The target was a bacterial alpha/beta fold hydrolase with this sequence: MTETIPPGTRFARLPSPFHFKRGGSLSGAVLAYETWGELSPSGDNAILILPGLSPNAHAAANAGNPEPGWWEAMLGPGKPIDTNRWFVVCVNPLGSCKGSTGAASVNPDTGRAYRLDFPDLSIEDGARAAREVLRELGIERLACVIGNSMGGMGALAFLLLHPGLARSHIQVSGSPQALPFSIAI

The starting design was a 63-residue minibinder: SMYIKEVDFDKYIVRVFDENGKLLDEFKIAPNVLAPLMIEDGKVKVYLYDVDKDTVTVREVKQ

Backbone model:
């Protein structure tokens, strides 16, 4: 078996084939994610967290995985991102690990790992993929998109590609420097 | 250090806070403006990208 899937991990299937902006596609690709709290009947309490390269979907302890996460102080019942009020979704980015399709994943068309055949991933491709997790969960509007560290660029691309989808955006920064608009476009 | 930037897309207000929750800056933006925050050479800057005009204005956040 090729990679370890954390307990409590959920999956959203991407459209197949999933076409990349710079060419190439993936067959049968998935995004791994985790959730906290409950989506309200009106569907208006959803928050999307887009982590950077180091953090993964396990931002905090939840029902499926009681181990502390990378943002344990910020996310949970009664915490600043209060899961008694909010339905929170945190995604492992496309191309990463721990369940999301990436270069180490098996290409179902060949039966072998993608490796160098993994398409050239753009930030836009990641934002498009993250939208599919929301579709899987029946989320049509976000109260907030939160990007931290390198995830801040992904959150900006998400907002650009999906105008009007989120009512607010929070960027938590300590991020490396980049030319934000020339790189993102 | 750490900074938090919040954008309210209903009121078109940007707020910048330090890690202790102190408000450092608050300003309005036009619709269709993206406002990424960057830390460059120890300075906190907000890049005001107007998607419609394809223009960038840089605002330095005073600490």

The site centered on the target's strand from Ser168 to Ser173, with flanking loops and a helical surface including Leu156, Leu159 and Leu160. The binder's first strand paired with the target's through backbone hydrogen bonds, while Phe9, Leu34, Pro36 and Val51 met the helix. Residue numbers above 63 belong to the target. All structures and outcomes here came from prediction, and none was measured.

Step 1 changed methionine 2 to isoleucine, aspartate 8 to tryptophan and leucine 37 to threonine. Met2 had rested on Val172, Asp8 had grazed Arg167, and Leu37 had made a backbone hydrogen bond to Gln171. The variant was expected to be a weaker binder. It could not be placed reliably, leaving the cause unclear.

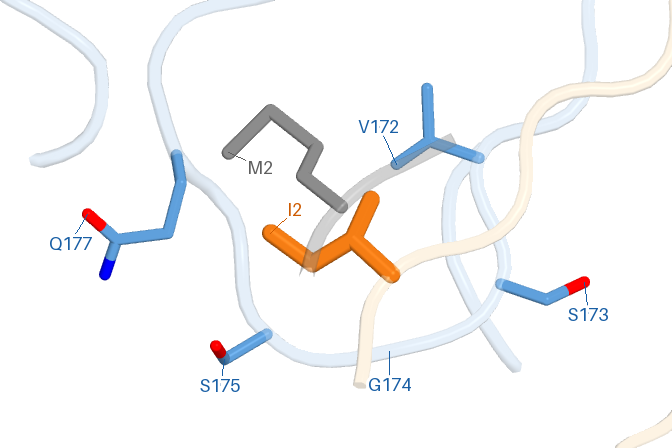
Methionine 2 to isoleucine near Val172 and Ser173, with the old side chain gray, the new one orange and target residues blue. Here and below, any dashes link polar atoms that lie close in one sampled model; the text counts only contacts that most of the models share.

Step 2 changed glutamate 6, which lay against Ile170, to histidine, and lysine 11, which had no steady contact, to glutamate. The modelled interaction got stronger, and this became the parent sequence, the basis for subsequent comparison. His6 reached Ser168 as well as Ile170, and Val7 settled against His169. A ring may cover this strand better than a carboxylate.

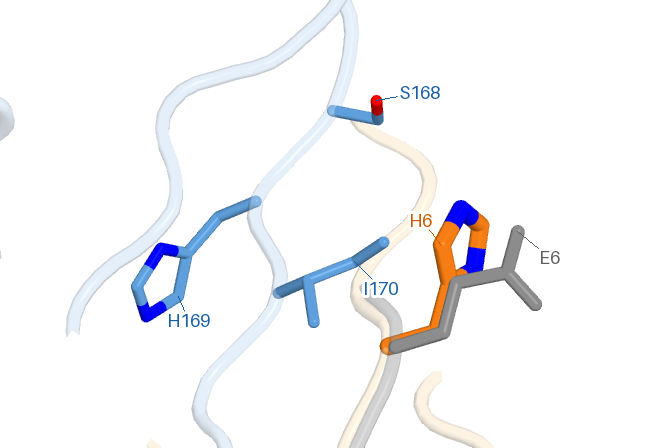
Glutamate 6 to histidine beside Ser168, His169 and Ile170.

Step 3 changed methionine 2 to phenylalanine and aspartate 8 to phenylalanine. The former had touched Val172 and Leu179, the latter only the edge of Arg167. The pair was predicted to be strongly deleterious. No dependable pose emerged, so poor accommodation of the rings was only a possibility.

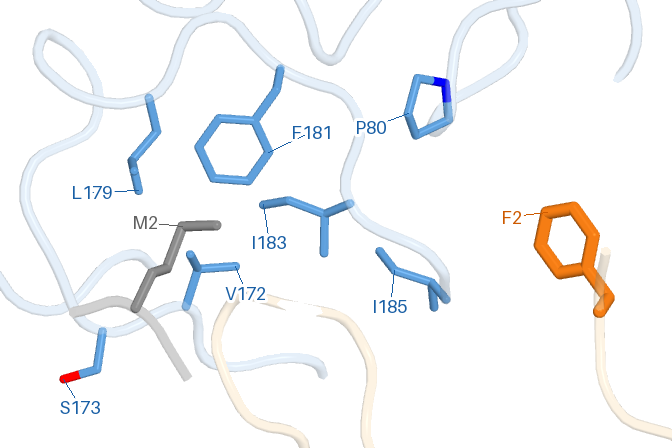
Methionine 2 to phenylalanine, overlaid on the parent's pose near Val172 and Leu179.

Step 4 changed isoleucine 4 to valine, glutamate 19 to valine and leucine 34 to isoleucine. Ile4 had brushed Ile170, Gln171 and Ala184, Glu19 had been free, and Leu34 had met Leu160. The variant came out behind in the prediction. Both valines reached Leu179 and Ile34 added Leu156, but Val7 left His169. Extra hydrophobic contacts evidently did not guarantee improvement.

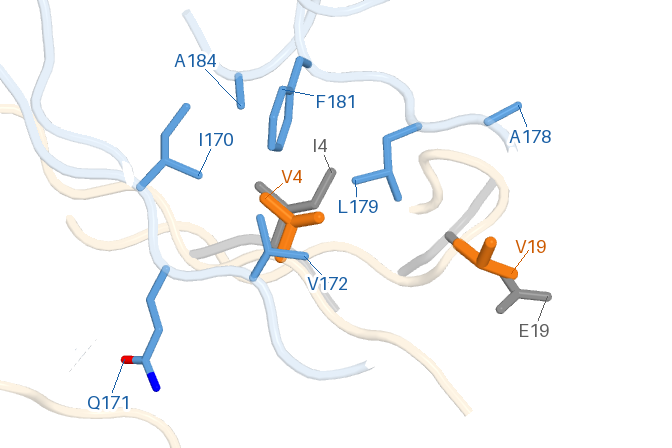
Isoleucine 4 to valine and glutamate 19 to valine, with Ile170, Leu179 and Phe181.

Step 5 changed histidine 6 to isoleucine, valine 7 to isoleucine and leucine 37 to aspartate. These positions had engaged Ser168 and Ile170, His169, and Gln171, respectively. The set was expected to reduce affinity. Ile6 traded Ser168 for Ala184, Asp37 lost the hydrogen bond to Gln171, and Val51 left Leu160. Placing a charge beside the paired strands may have been costly.

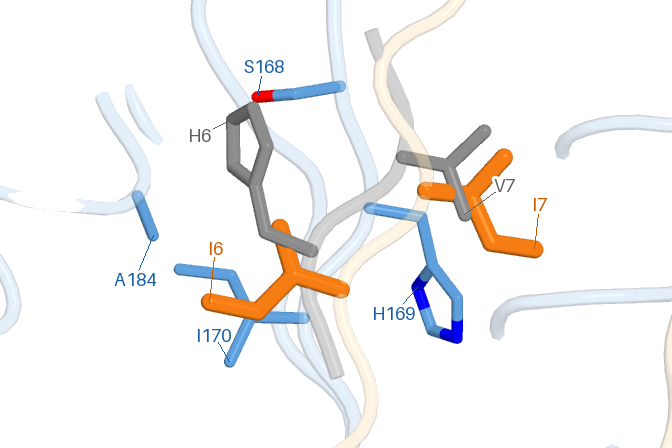
Histidine 6 to isoleucine and valine 7 to isoleucine along Ser168, His169 and Ile170.

Step 6 changed lysine 5 to methionine, glutamate 19 to lysine and proline 36 to methionine. Lys5 had bonded to and leaned on Gln171, Glu19 had been free, and Pro36 had touched Leu156. The set was expected to enhance affinity and was carried forward. Met5 kept the backbone bond, Lys19 skimmed Gln177, and Met36 spread across Gly152, Met153 and Leu156. Its long, flexible side chain plausibly filled space that proline could not reach.

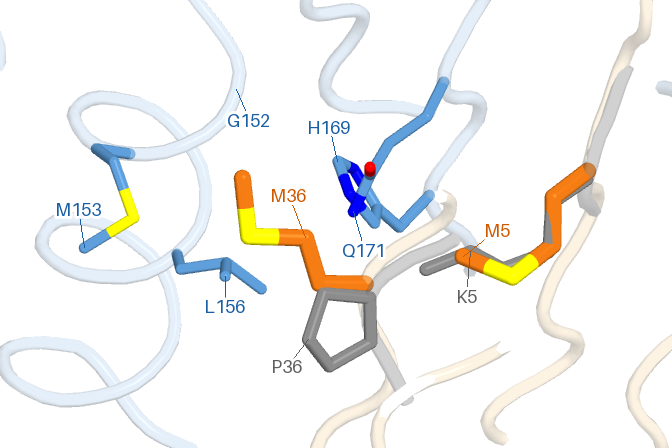
Proline 36 to methionine and lysine 5 to methionine, with Gly152, Met153, Leu156 and Gln171.

Step 7 changed histidine 6 to methionine, lysine 19 to glutamate and asparagine 32 to glycine. His6 had contacted Ser168 and Ile170 and hydrogen-bonded to the Ala184 backbone, Lys19 had skimmed Gln177, and Asn32 had been free. The set was predicted to be neutral, and the parent sequence stayed. Met6 lay against Ile170, Phe181 and Ile183, perhaps offsetting the lost bond with nonpolar packing.

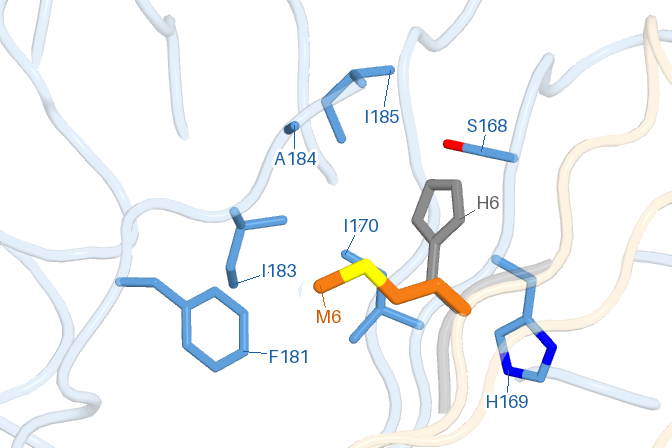
Histidine 6 to methionine near Ile170, Phe181, Ile183 and Ala184.

Step 8 changed valine 7, paired with His169, to isoleucine, and leucine 34, seated on Leu159 and Leu160, to alanine. The modelled interaction got weaker. Ile7 added packing on His169, but Ala34 retained only Leu160, and Ile4 left Leu179. Alanine was probably too short to cover the helix.

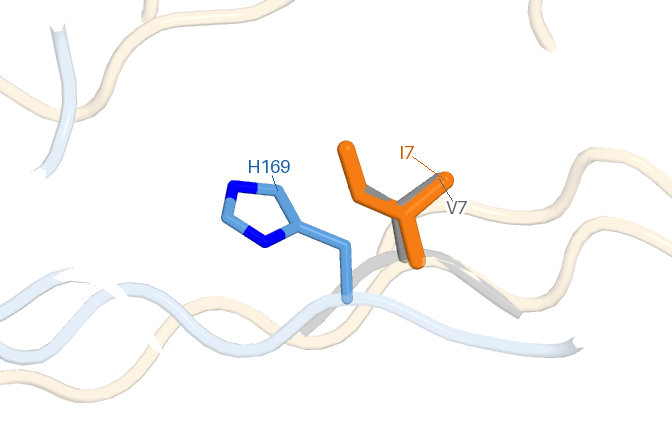
Valine 7 to isoleucine beside His169.

Step 9 changed methionine 2 to leucine, histidine 6 to tryptophan and aspartate 8 to glutamate. Met2 had stretched from Val172 along the loop from Ser175 to Leu179, His6 had bonded to Ala184, and Asp8 had grazed Arg167. A weaker binder was expected. Leu2 kept only Val172 and Leu179, while Trp6 found nonpolar neighbors but lost the hydrogen bond. Either loss could have contributed.

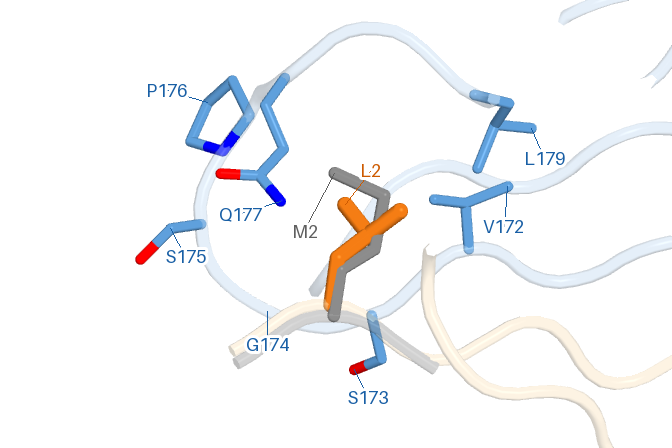
Methionine 2 to leucine near Val172, Ser175, Gln177 and Leu179.

Step 10 changed only aspartate 50, which had no steady target contact, to asparagine. The substitution was predicted to be beneficial and entered the parent sequence. Asn50 made no lasting contact either. Removing a negative charge may have helped indirectly, but the contacts offered no explanation.

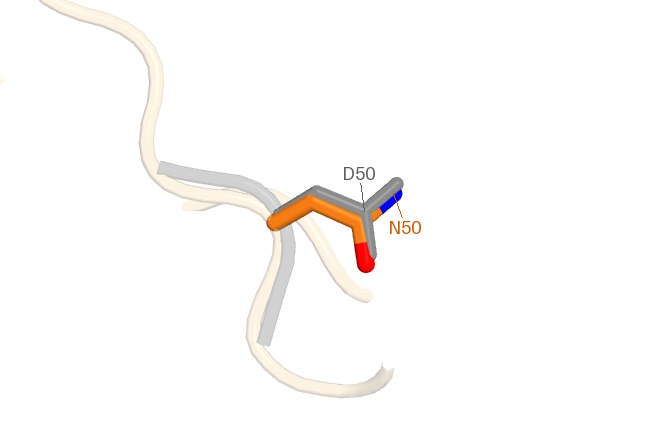
Aspartate 50 to asparagine, with no target residue close enough to draw.

Step 11 changed serine 1 to glycine, tyrosine 3 to phenylalanine and alanine 30 to lysine. Ser1 had brushed Ser173 through Ser175, Tyr3 had paired with Ser173, and Ala30 had been free. In the prediction, the variant came out behind. Phe3 preserved the backbone bond and Gly1 slipped from Ser175, too small a difference to explain the result.

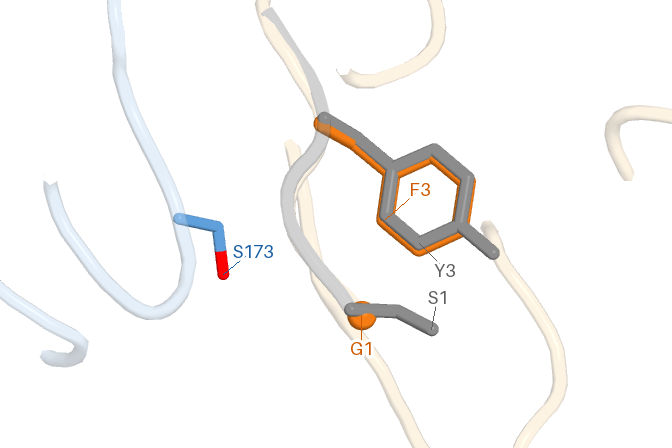
Tyrosine 3 to phenylalanine and serine 1 to glycine beside Ser173.

Step 12 changed tyrosine 3 to phenylalanine, aspartate 18 to asparagine and aspartate 52 to lysine. Only Tyr3 had held a steady contact, with Ser173. This variant was expected to be a stronger binder and became the parent sequence. Phe3 kept its backbone bond, and the other two stayed clear of the target. As in step 10, the binder became less negative, suggesting an electrostatic effect without establishing one.

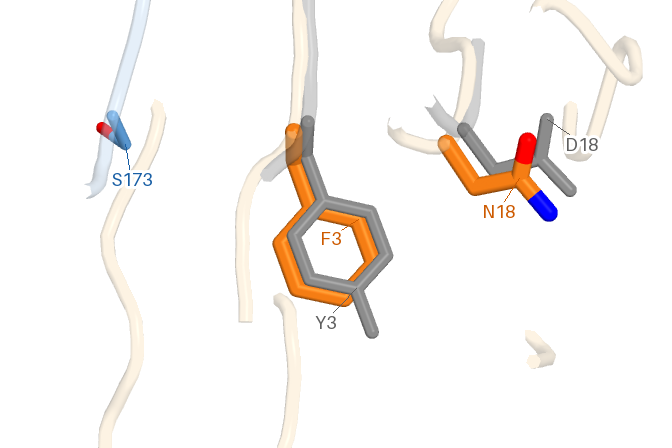
Tyrosine 3 to phenylalanine and aspartate 18 to asparagine, with Ser173.

Step 13 changed methionine 2 to serine, histidine 6 to methionine and lysine 19 to glutamate. Met2 had spanned Val172 to Leu179, His6 had bonded to Ala184, and Lys19 had skimmed the target's loop. Affinity was expected to fall. Ser2 bonded to the Ser175 backbone but gave up Val172 and Leu179. The other two substitutions had appeared in the neutral step 7, making serine the likelier cause.

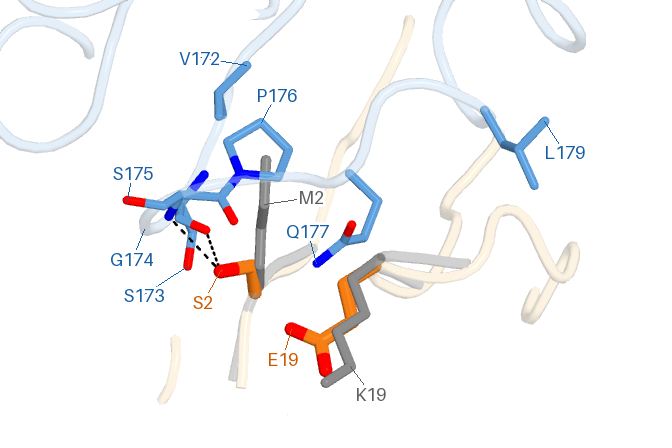
Methionine 2 to serine and lysine 19 to glutamate, with Val172, Ser175, Gln177 and Leu179.

Step 14 changed aspartate 8, at the fringe of Arg167, to glutamine. Alone, this was predicted to be deleterious. Gln8 only brushed Arg167, Ser168 and Ile185, while His6 lost its packing on Ser168 and Ala184. The longer side chain may have disturbed His6, and removing a negative charge was clearly not favored everywhere.

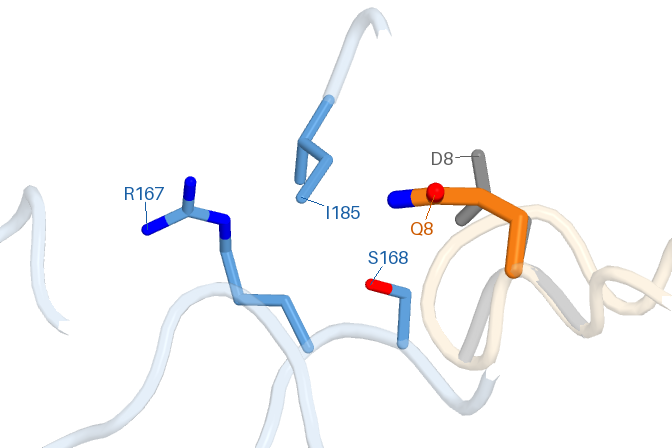
Aspartate 8 to glutamine near Arg167, Ser168 and Ile185.

Step 15 changed isoleucine 4 to threonine, aspartate 10 to glutamate and alanine 35 to valine. Ile4 had nestled against Leu179 and Phe181, Asp10 had grazed Arg167, and Ala35 had brushed Leu156, His169 and Gln171. The modelled interaction got much weaker. Glu10 formed a salt bridge with Arg167 and Val35 a backbone bond to Gln171, but Thr4 shifted to Pro180 and Met2 left Leu179. The lost hydrophobic packing probably outweighed the polar gains.

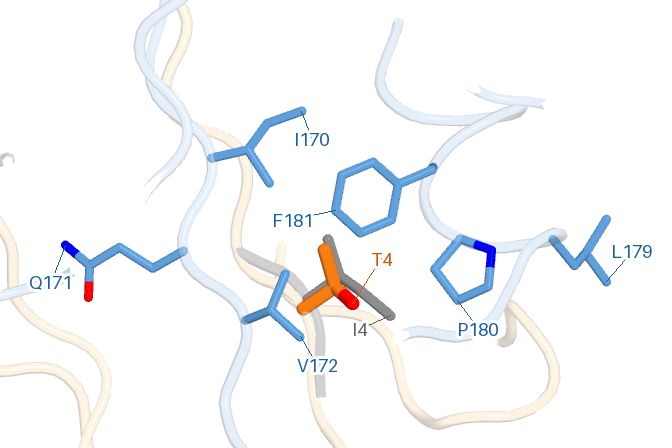
Isoleucine 4 to threonine near Leu179, Pro180 and Phe181.

Step 16 changed methionine 2 to arginine and isoleucine 39 to leucine. Met2 had covered Val172, Ser175, Gln177 and Leu179, while Ile39 had just reached Ser173. The variant came out far behind in the prediction. Leu39 settled on Ser173, and Arg2 bonded to Ser175 but abandoned Val172 and Leu179. A charged side chain likely suited that nonpolar pair poorly.

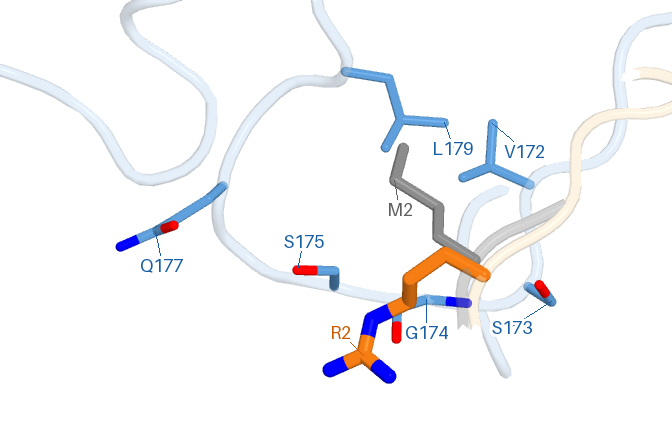
Methionine 2 to arginine near Val172, Ser175 and Leu179.

Step 17 changed isoleucine 4 to valine, leucine 34 to methionine and methionine 36 to proline. Ile4 had met Leu179 and Phe181, Leu34 had met Leu159 and Leu160, and Met36 had covered Gly152, Met153 and Leu156. The set was expected to reduce affinity sharply. Val4 kept only glancing contacts, Met34 traded Leu159 for Leu156, and Pro36 retained just Leu156. Thinner packing on both loop and helix was the likely cause.

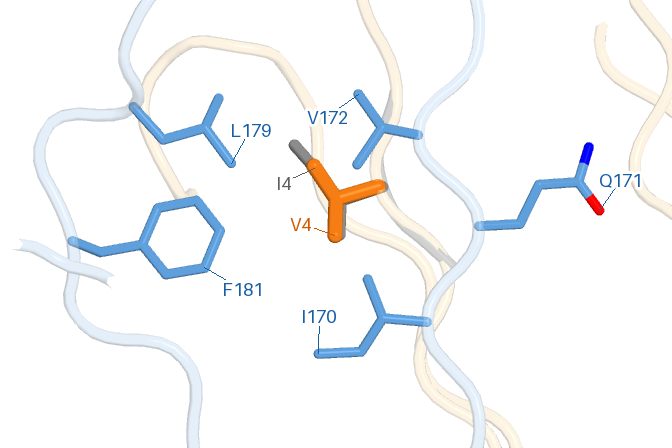
Isoleucine 4 to valine near Ile170, Leu179 and Phe181.

Step 18 changed methionine 5, backbone-paired with Gln171, to isoleucine. The substitution was predicted to be deleterious. Ile5 kept the bond and even added packing on Gln171, so the contacts did not account for the loss.

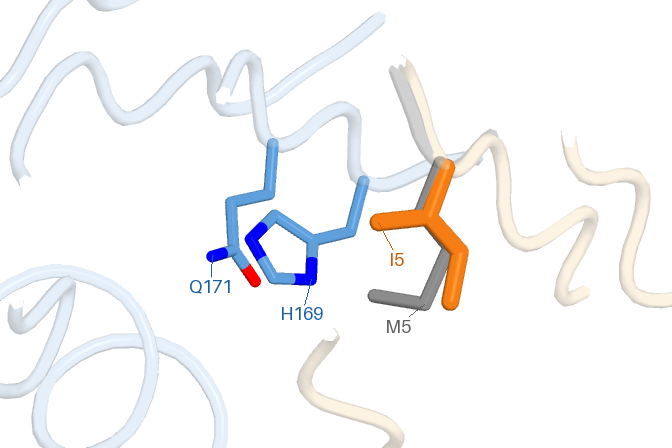
Methionine 5 to isoleucine beside His169 and Gln171.

The best design came from step 12 and carried the substitutions of steps 2, 6, 10 and 12. It had a confidently modelled interface and was expected to be a far stronger binder than the start: SMFIMHVDFDEYIVRVFNKNGKLLDEFKIAPNVLAMLMIEDGKVKVYLYNVKKDTVTVREVKQ

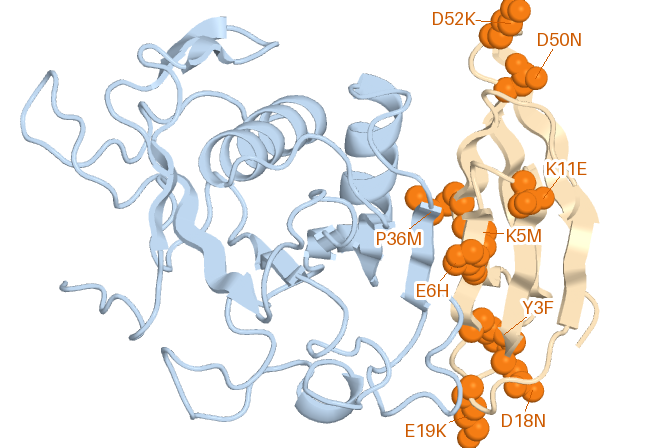
The final complex, with the target pale blue, the binder pale orange and side chains differing from the start as orange spheres.

The predictions favored a binder whose positions 3, 5, 7 and 9 paired through the backbone with Ser173, Gln171, His169 and Arg167, supported by Leu37 bonding to Gln171. Around this strand they favored hydrophobic side chains with enough reach: Met2 on Val172 and Leu179, Ile4 on Leu179 and Phe181, Met36 on Gly152, Met153 and Leu156, and Leu34, Phe9 and Val51 over Leu159 and Leu160. Histidine suited position 6, although methionine could be tolerated. Fewer acidic residues away from the interface also appeared helpful.

The predictions argued against replacing Met2, Met5 or Asp8, shortening side chains at 4, 34 or 36, and trading hydrophobic packing for new polar bonds. Only the preferences for Met5, Asp8 and Asn50 were tested singly, and the rest remained inferences from grouped substitutions.